The target is a bacterial HTH cro/C1-type domain-containing protein.

Target sequence: MSVPQSASPAGPPLGEQLRHWRRVRRISQLELASAAGSTPRYVSFIESGRAQPSRQMIGRLARALDVPLRERNVLLLAGGYAPAYTAEPLDSPSWTA

Starting nanobody, numbered sequentially along the chain: QVQLQESGGGLVQAGGSLRLSCAASGTISSINSMGWYRQAPGKEREFVATILGGGRALYADSVKGRFTISRDNAKNTVYLQMNSLKPEDTAVYYCAVNKDPDKPEYYWGQGTQVTVSS

Modelled complex:
Amino acid sequence: MSVPQSASPAGPPLGEQLRHWRRVRRISQLELASAAGSTPRYVSFIESGRAQPSRQMIGRLARALDVPLRERNVLLLAGGYAPAYTAEPLDSPSWTA
Amino acid sequence: QVQLQESGGGLVQAGGSLRLSCAASGTISSINSMGWYRQAPGKEREFVATILGGGRALYADSVKGRFTISRDNAKNTVYLQMNSLKPEDTAVYYCAVNKDPDKPEYYWGQGTQVTVSS
Repeated sequence: MSVPQSASPAGPPLGEQLRHWRRVRRISQLELASAAGSTPRYVSFIESGRAQPSRQMIGRLARALDVPLRERNVLLLAGGYAPAYTAEPLDSPSWTA
Repeated sequence: QVQLQESGGGLVQAGGSLRLSCAASGTISSINSMGWYRQAPGKEREFVATILGGGRALYADSVKGRFTISRDNAKNTVYLQMNSLKPEDTAVYYCAVNKDPDKPEYYWGQGTQVTVSS
């Protein structure tokens, strides 16, 4: 049985995804760390894959980066955590499909 | 290389407002972000707000809804409108400029005192 490398639903490593969001938002590591209650060194370690942040820290980083709620679950998965954000539309019950 | 001149600090009663200004000069052709940090006595310097050249702003949770950052790119000047001030906002406020979000180079002003009396 062959298992595809990096083909998991989580996609690229967490640190690469966080760096991507930071660059899209044009926010420095200092600004991101400050808004997330962390340090630039720790953010740098997370981005390079040298540190594994807690689920709570991933949430703070994602909020500081204004990551859309659906995309925050992608970050949690990449960090090895279960999704924390759920869409609950009651206007489309499954019995109508 | 970048010189920052802050103004607008002072003493104000709780619930009041102040507007800080910071003008950048020198080698300013490639400024990415301009922002504000603050430091109260005995505490670490903390982030307040930053604004990018395109106008997107980021705020600390403690100031969201009360403070508004804005930027005049023609004058290379950043403003911080501080409303509904609280005694815990008392601090020295520092202007900060970053030219490249991927480099650790920041330029800092000398600070302006904001004091909020109860």

Every structure and outcome here comes from computational prediction, and none from a binding experiment.

Q: Round 1 makes p.Leu52Ile in the nanobody's CDR2, where leucine rests against target Arg26. What does moving the side chain's branch do?

A: Predicted binding is essentially unchanged. Ile52 touches target Ile27 as well as Arg26, but the two greasy side chains seem interchangeable here. The starting design remains the reference, the best so far, on which each round builds.

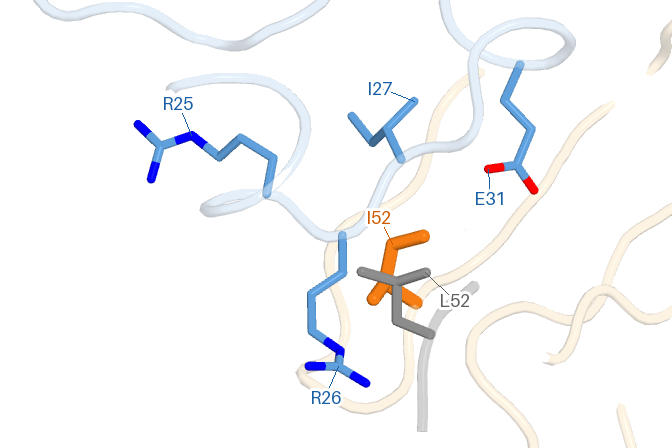
The p.Leu52Ile edit beside target Arg25, Arg26, Ile27 and Glu31, with the old side chain gray, the new one orange and target residues blue. These views use one predicted model apiece and draw its polar contacts as dashes; a bond that most other predictions lack is treated as absent in the text.

Q: Round 2 pairs p.Arg56Leu with p.Tyr106Lys. Arg56 in CDR2 sits near the like-charged target Arg25, while Tyr106 in CDR3 hydrogen-bonds to target Ser28 and contacts Leu30. How does the pair fare?

A: Computed binding goes down sharply, and no reliable complex emerges. Losing the ring beside Leu30 may outweigh any relief from repulsion, though either edit could be responsible. Neither is kept.

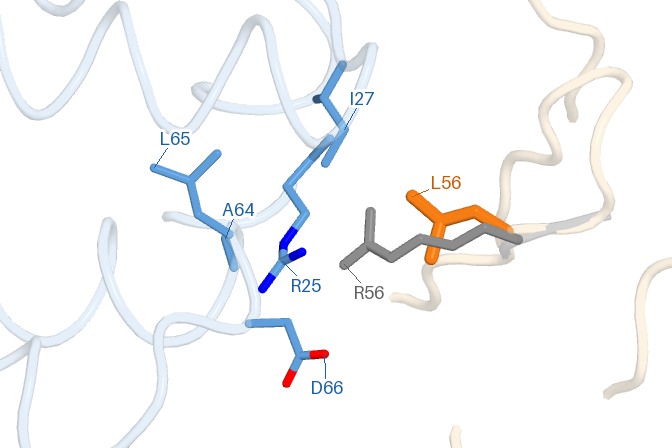
The p.Arg56Leu edit on the reference pose, near target Arg25, Ala64 and Asp66.

Q: Round 3 tries p.Leu52Arg, replacing the leucine that lies against target Arg26. What does a positive charge do here?

A: Predicted binding is improved, and this becomes the reference. Arg52 lies along target Arg26 and Ile27, hydrogen-bonds to the Arg26 backbone and forms a salt bridge with Glu31. It probably preserves leucine's packing while reaching an acid that leucine cannot pair with. Binder Arg56 also gains a salt bridge to target Asp66.

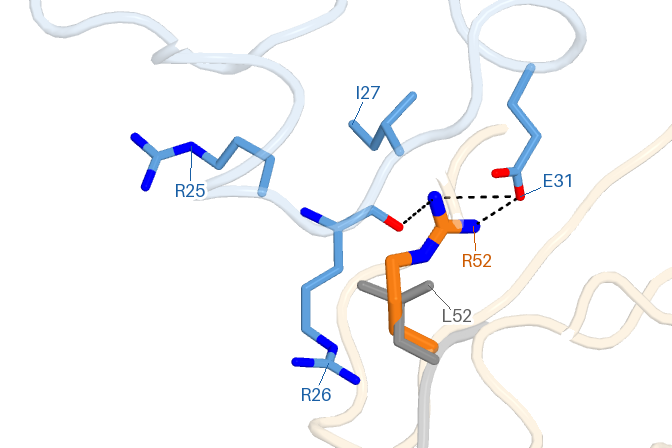
The p.Leu52Arg edit with target Arg25, Arg26, Ile27 and Glu31.

Q: Round 4 combines p.Thr50Ile and p.Pro101Arg. Thr50 in CDR2 hydrogen-bonds to target Glu31. Pro101 in CDR3 touches target Arg26 and Ile27, and its backbone hydrogen-bonds to Arg22. What follows?

A: The variant is expected to be a much weaker binder, with no dependable pose, and is dropped. Isoleucine lacks the hydroxyl that Glu31 engages, and Arg101 would bring positive charge to an arginine-rich patch. Both are plausible causes.

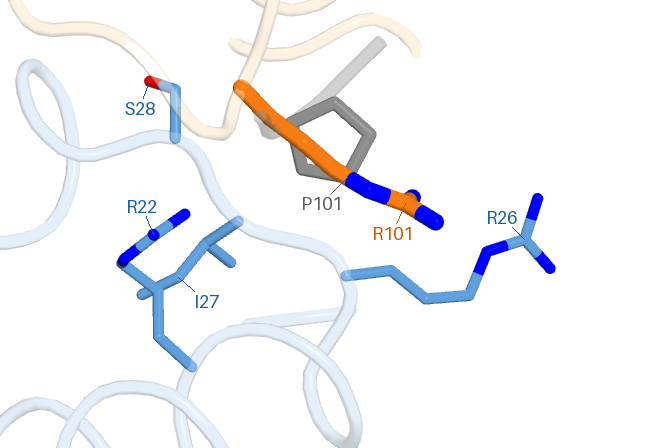
The p.Pro101Arg edit with target Arg22, Arg26, Ile27 and Ser28.

Q: Round 5 brings p.Ser33Gly and p.Leu58Gln. Ser33 in CDR1 hydrogen-bonds to target Glu31, and Leu58 in CDR2 sits against Ile27 and Glu31. What is the effect?

A: The pair is predicted to be strongly deleterious and is discarded. The model cannot place the nanobody with confidence, perhaps because glycine removes a hydrogen bond while glutamine makes a hydrophobic contact polar.

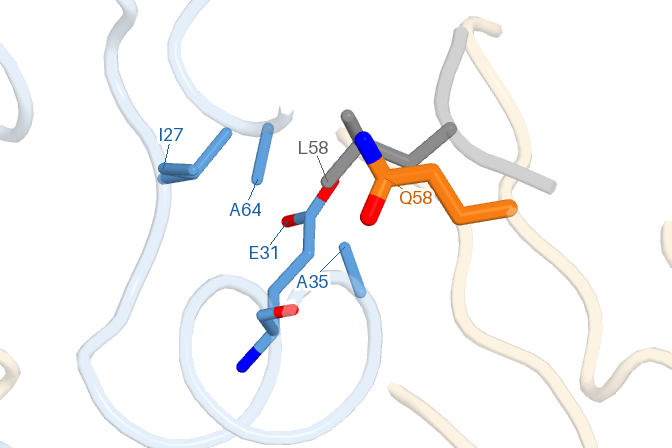
The p.Leu58Gln edit among target Ile27, Glu31, Ala35 and Ala64.

Q: Round 6 edits CDR3 with p.Asn98Arg and p.Tyr106Phe. Asn98 only grazes target Ser28, whereas Tyr106 hydrogen-bonds to it and leans on Leu30. Where does that leave the design?

A: Predicted binding is greatly reduced, the pose is uncertain, and the reference stands. Arginine may crowd the loop, or tyrosine's hydroxyl may be missed. This round cannot separate the two.

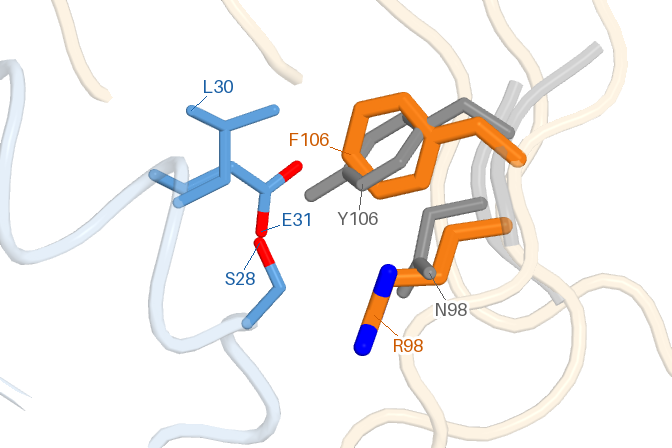
The p.Tyr106Phe and p.Asn98Arg edits near target Ser28, Leu30 and Glu31.

Q: Round 7 introduces p.Pro101Ser and p.Asp102Tyr. Pro101 meets target Arg22, Arg26 and Ile27, and its CDR3 neighbor Asp102 forms salt bridges with Arg22 and Arg23. What happens?

A: Computed binding goes down steeply, leaving no trustworthy pose, so both edits are set aside. Removing the acid that faces these arginines is a likely cost, and serine may also loosen the loop.

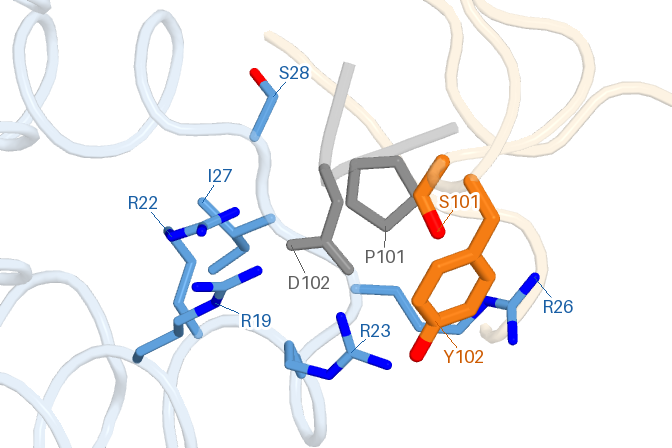
The p.Asp102Tyr and p.Pro101Ser edits on the reference pose, near target Arg19, Arg22, Arg23 and Arg26.

Q: Round 8 makes p.Ala57Thr and p.Tyr106Trp. Ala57 in CDR2 has no lasting target contact, while Tyr106 engages target Ser28 and Leu30. How does this compare?

A: It is expected to be a stronger binder, and both edits enter the reference. Trp106 gives up the Ser28 hydrogen bond and lies against target Leu30 and Glu31. In the nanobody framework, Tyr37 gains a hydrogen bond to target Ser34 and Phe47 contacts Ala35. The broader ring may seat the binder better on this helix, but Thr57, though still out of contact, could contribute indirectly.

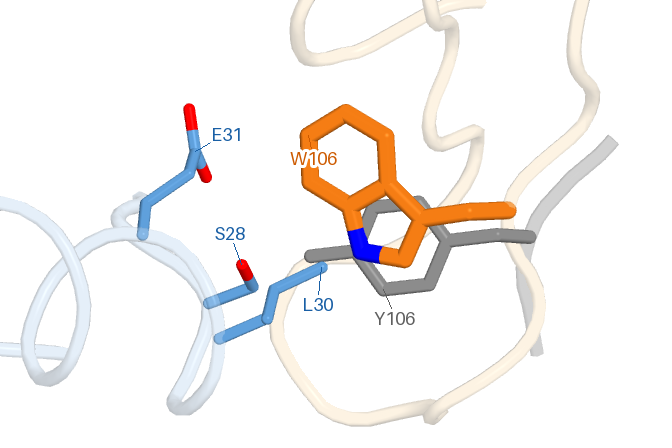
The p.Tyr106Trp edit with target Ser28, Leu30 and Glu31.

Q: Round 9 tests p.Arg52Glu with p.Leu58Met. Arg52 pairs with target Glu31, and Leu58 nestles among Ile27, Glu31 and Ala64. What is the result?

A: Predicted binding is severely reduced, without a credible complex, and the edits are left behind. Glu52 would be expected to repel the target acid that arginine attracted. Methionine's own effect is unknown.

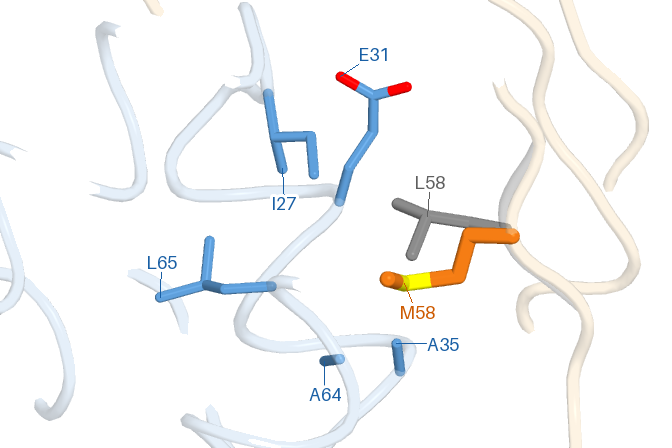
The p.Leu58Met edit on the reference pose, among target Ile27, Glu31, Ala35 and Ala64.

Q: Round 10 applies p.Ser33Ala and p.Thr50Ser. Both original residues hydrogen-bond to target Glu31, and Thr50 also presses against it. What do smaller side chains do?

A: Computed binding goes down, and the reference is retained. Ala33 hardly reaches Glu31, while Ser50 keeps the hydrogen bond but loses the packing. Binder Tyr37 also loses its bond to target Ser34. Together the edits seem to loosen the hold on this helix.

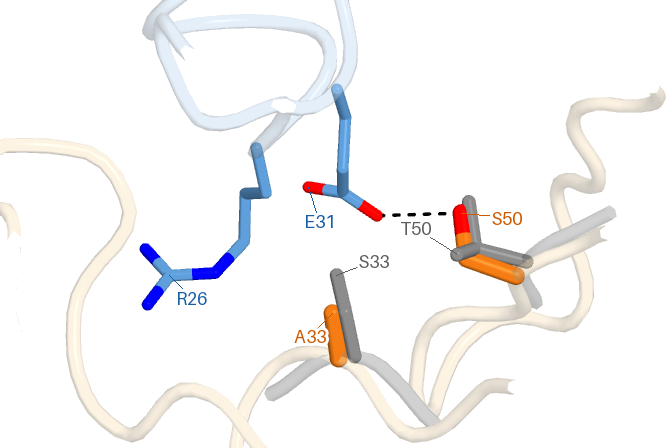
The p.Thr50Ser and p.Ser33Ala edits with target Arg26 and Glu31.

Q: Round 11 uses p.Arg52Leu and p.Trp106Phe. Arg52 contacts target Arg26, Ile27 and Glu31, and Trp106 covers Leu30 and Glu31. How does the design respond?

A: The combination is predicted to be highly deleterious and is not adopted. Leu52 touches only Arg26, while Phe106 contacts Ser28, Leu30 and Glu31. The salt bridge from binder Asp61 to target Arg63 disappears too. Losing the charge pair with Glu31 probably hurts, consistent with round 3, and the smaller ring may add to the cost.

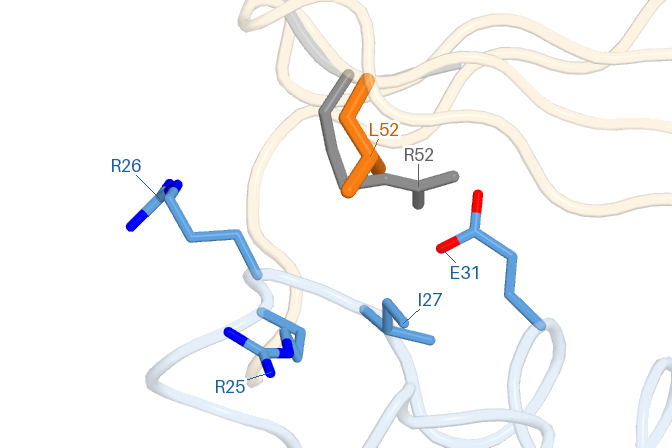
The p.Arg52Leu edit with target Arg25, Arg26, Ile27 and Glu31.

Q: Round 12 joins p.Arg52Asn to p.Asp102Val. Arg52 forms a salt bridge with target Glu31, and Asp102 does so with Arg22 and Arg23. What comes of neutral replacements?

A: A far weaker binder is expected, and the model settles on no clear pose. Neither replacement can form a salt bridge, which likely explains the drop. The reference is unchanged.

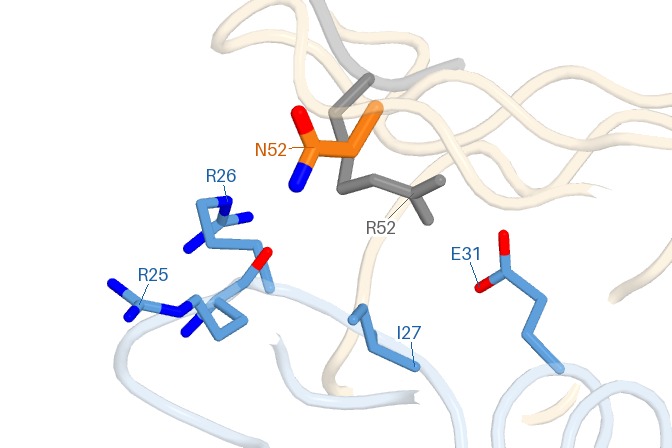
The p.Arg52Asn edit on the reference pose, beside target Arg25, Arg26, Ile27 and Glu31.

Q: Round 13 makes p.Leu58Ile and p.Pro101Gly. Leu58 touches target Ile27, Glu31 and Ala64, and Pro101 meets Arg22, Arg26 and Ile27. What is the outcome?

A: Computed binding goes down heavily, the placement is unreliable, and neither edit stays. Glycine removes packing surface and may make CDR3 floppy, while isoleucine's branch near the backbone may fit poorly.

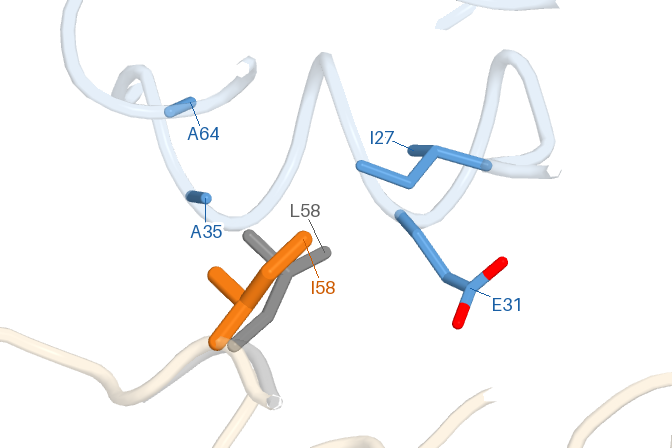
The p.Leu58Ile edit on the reference pose, among target Ile27, Glu31, Ala35 and Ala64.

Q: Round 14 makes p.Thr50His alone. Threonine both hydrogen-bonds to target Glu31 and rests against it. What does histidine do?

A: Predicted binding is drastically reduced, with no convincing pose, so threonine stays. Histidine can donate a hydrogen bond, but its ring is probably too bulky or wrongly angled for this spot.

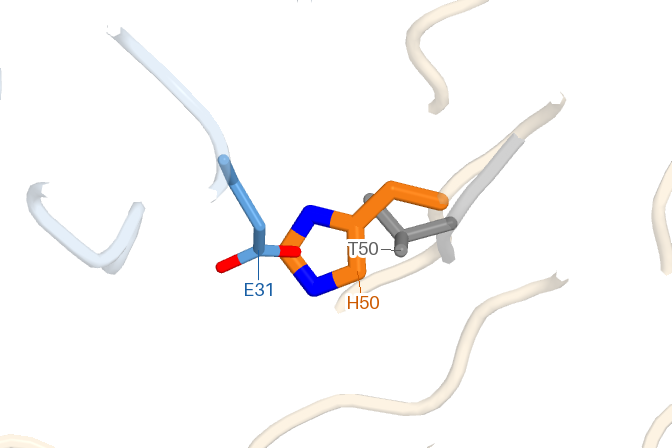
The p.Thr50His edit on the reference pose, next to target Glu31.

Q: Round 15 combines p.Lys99Leu and p.Pro101Tyr in CDR3. Lys99 makes no consistent target contact. Pro101 touches target Arg26 and Ile27, with a backbone hydrogen bond to Arg22. How do they fare?

A: The pair is predicted to be beneficial and becomes the reference. Tyr101 spreads across target Arg22, Arg23, Arg26 and Ile27, although the backbone bond and binder Asp102's salt bridge to Arg23 are lost. Aromatic rings sit well against arginine, which may explain the gain. Leu99 stays out of contact, but removing lysine's charge could also help near this basic surface.

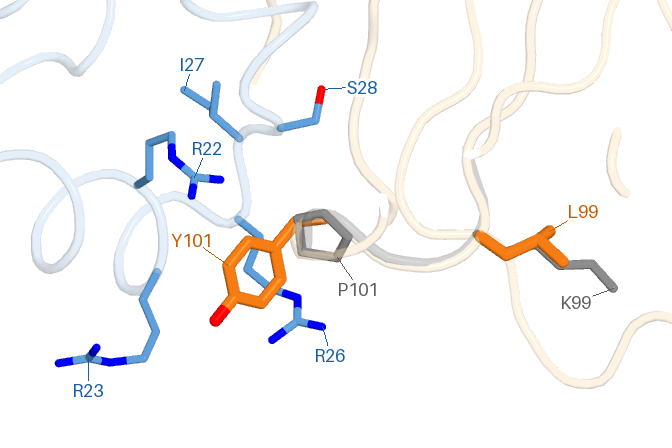
The p.Pro101Tyr and p.Lys99Leu edits with target Arg22, Arg23, Arg26 and Ile27.

Q: Round 16 tries p.Leu58Tyr, where leucine lies among target Ile27, Glu31 and Ala64. What does a ring do here?

A: Computed binding goes down a long way, and leucine is kept. Tyr58 touches target Ala35 and Ala64 but loses Ile27 and Glu31, and binder Phe47 loses contact with Ala35. The ring appears too large for leucine's niche.

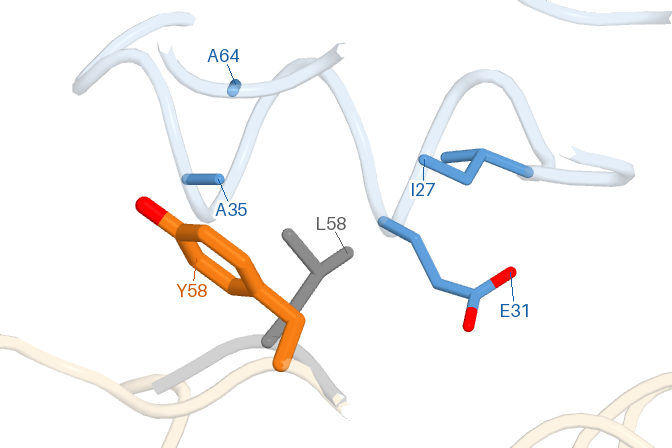
The p.Leu58Tyr edit among target Ile27, Glu31, Ala35 and Ala64.

Q: Round 17 pairs p.Arg52Thr with p.Tyr101Met. Arg52 reaches target Arg26, Ile27 and Glu31, while Tyr101 spans Arg22, Arg23, Arg26 and Ile27. What changes?

A: This variant is expected to be a much weaker binder and is passed over. Thr52 merely brushes the target's Arg25 to Ile27 stretch, and Met101 retains only Arg23 and Arg26. The lost Glu31 salt bridge and thinner packing likely outweigh binder Asp102's restored pairing with Arg23.

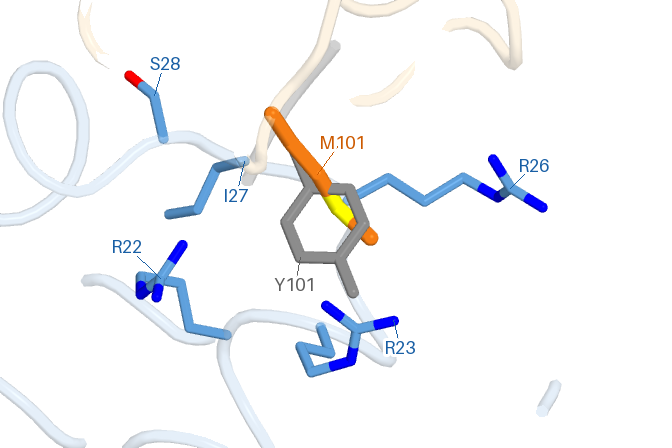
The p.Tyr101Met edit with target Arg22, Arg23, Arg26 and Ile27.

Q: Round 18 introduces p.Asn32Asp and p.Leu58Glu. Asn32 in CDR1 hydrogen-bonds to the backbone of target Arg26, and Leu58 contacts Ile27, Glu31 and Ala64. What do added acids do?

A: Predicted binding is greatly reduced, no firm pose is found, and both are rejected. Aspartate lacks asparagine's hydrogen-bond donor, and Glu58 would put negative charge beside target Glu31 in a largely hydrophobic spot. Either could account for the loss.

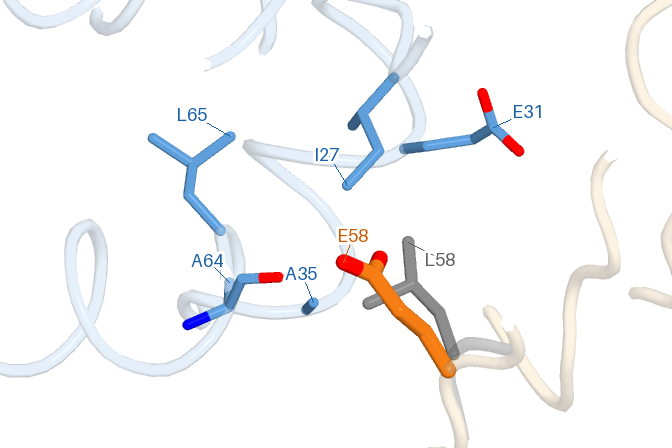
The p.Leu58Glu edit on the reference pose, among target Ile27, Glu31, Ala35 and Ala64.

The best design overall comes from round 15 and carries p.Leu52Arg, p.Ala57Thr, p.Lys99Leu, p.Pro101Tyr and p.Tyr106Trp. It is expected to be a much stronger binder than the start, and its interface is modelled with confidence.

Final sequence: QVQLQESGGGLVQAGGSLRLSCAASGTISSINSMGWYRQAPGKEREFVATIRGGGRTLYADSVKGRFTISRDNAKNTVYLQMNSLKPEDTAVYYCAVNLDYDKPEWYWGQGTQVTVSS

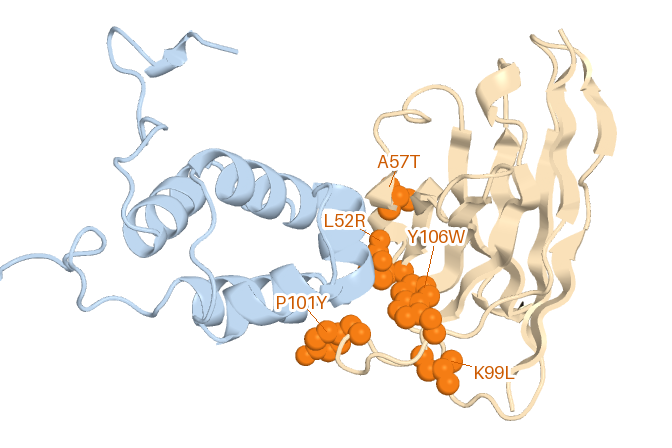
The whole final complex, with the target pale blue, the binder pale orange and side chains that differ from the start as orange spheres.

The predictions favor a binder that surrounds target Glu31 with small hydrogen-bond donors, Ser33 and Thr50, and a long positive side chain, Arg52. Binder Leu58 supplies a closely fitted hydrophobic contact with target Ile27 and Ala64, and Asn32 bonds to the target's Arg26 backbone.

In CDR3, the favored design lays Tyr101 over the target's arginine patch, pairs acidic Asp102 with target Arg22 and sets the broad ring of Trp106 on target Leu30. Both rings arrived with a companion edit, so their individual credit is uncertain. Binder Tyr37 and Phe47 cover the target's Leu30 to Ala35 stretch, while Arg56 and Asp61 pair with target Asp66 and Arg63.

The clearest things to avoid are histidine at binder position 50, tyrosine at 58 and giving up arginine at 52. Paired edits also suggest caution about removing the hydroxyls or adding acids near target Glu31, neutralizing binder Asp102, or placing a small, flexible or positive residue at binder position 101.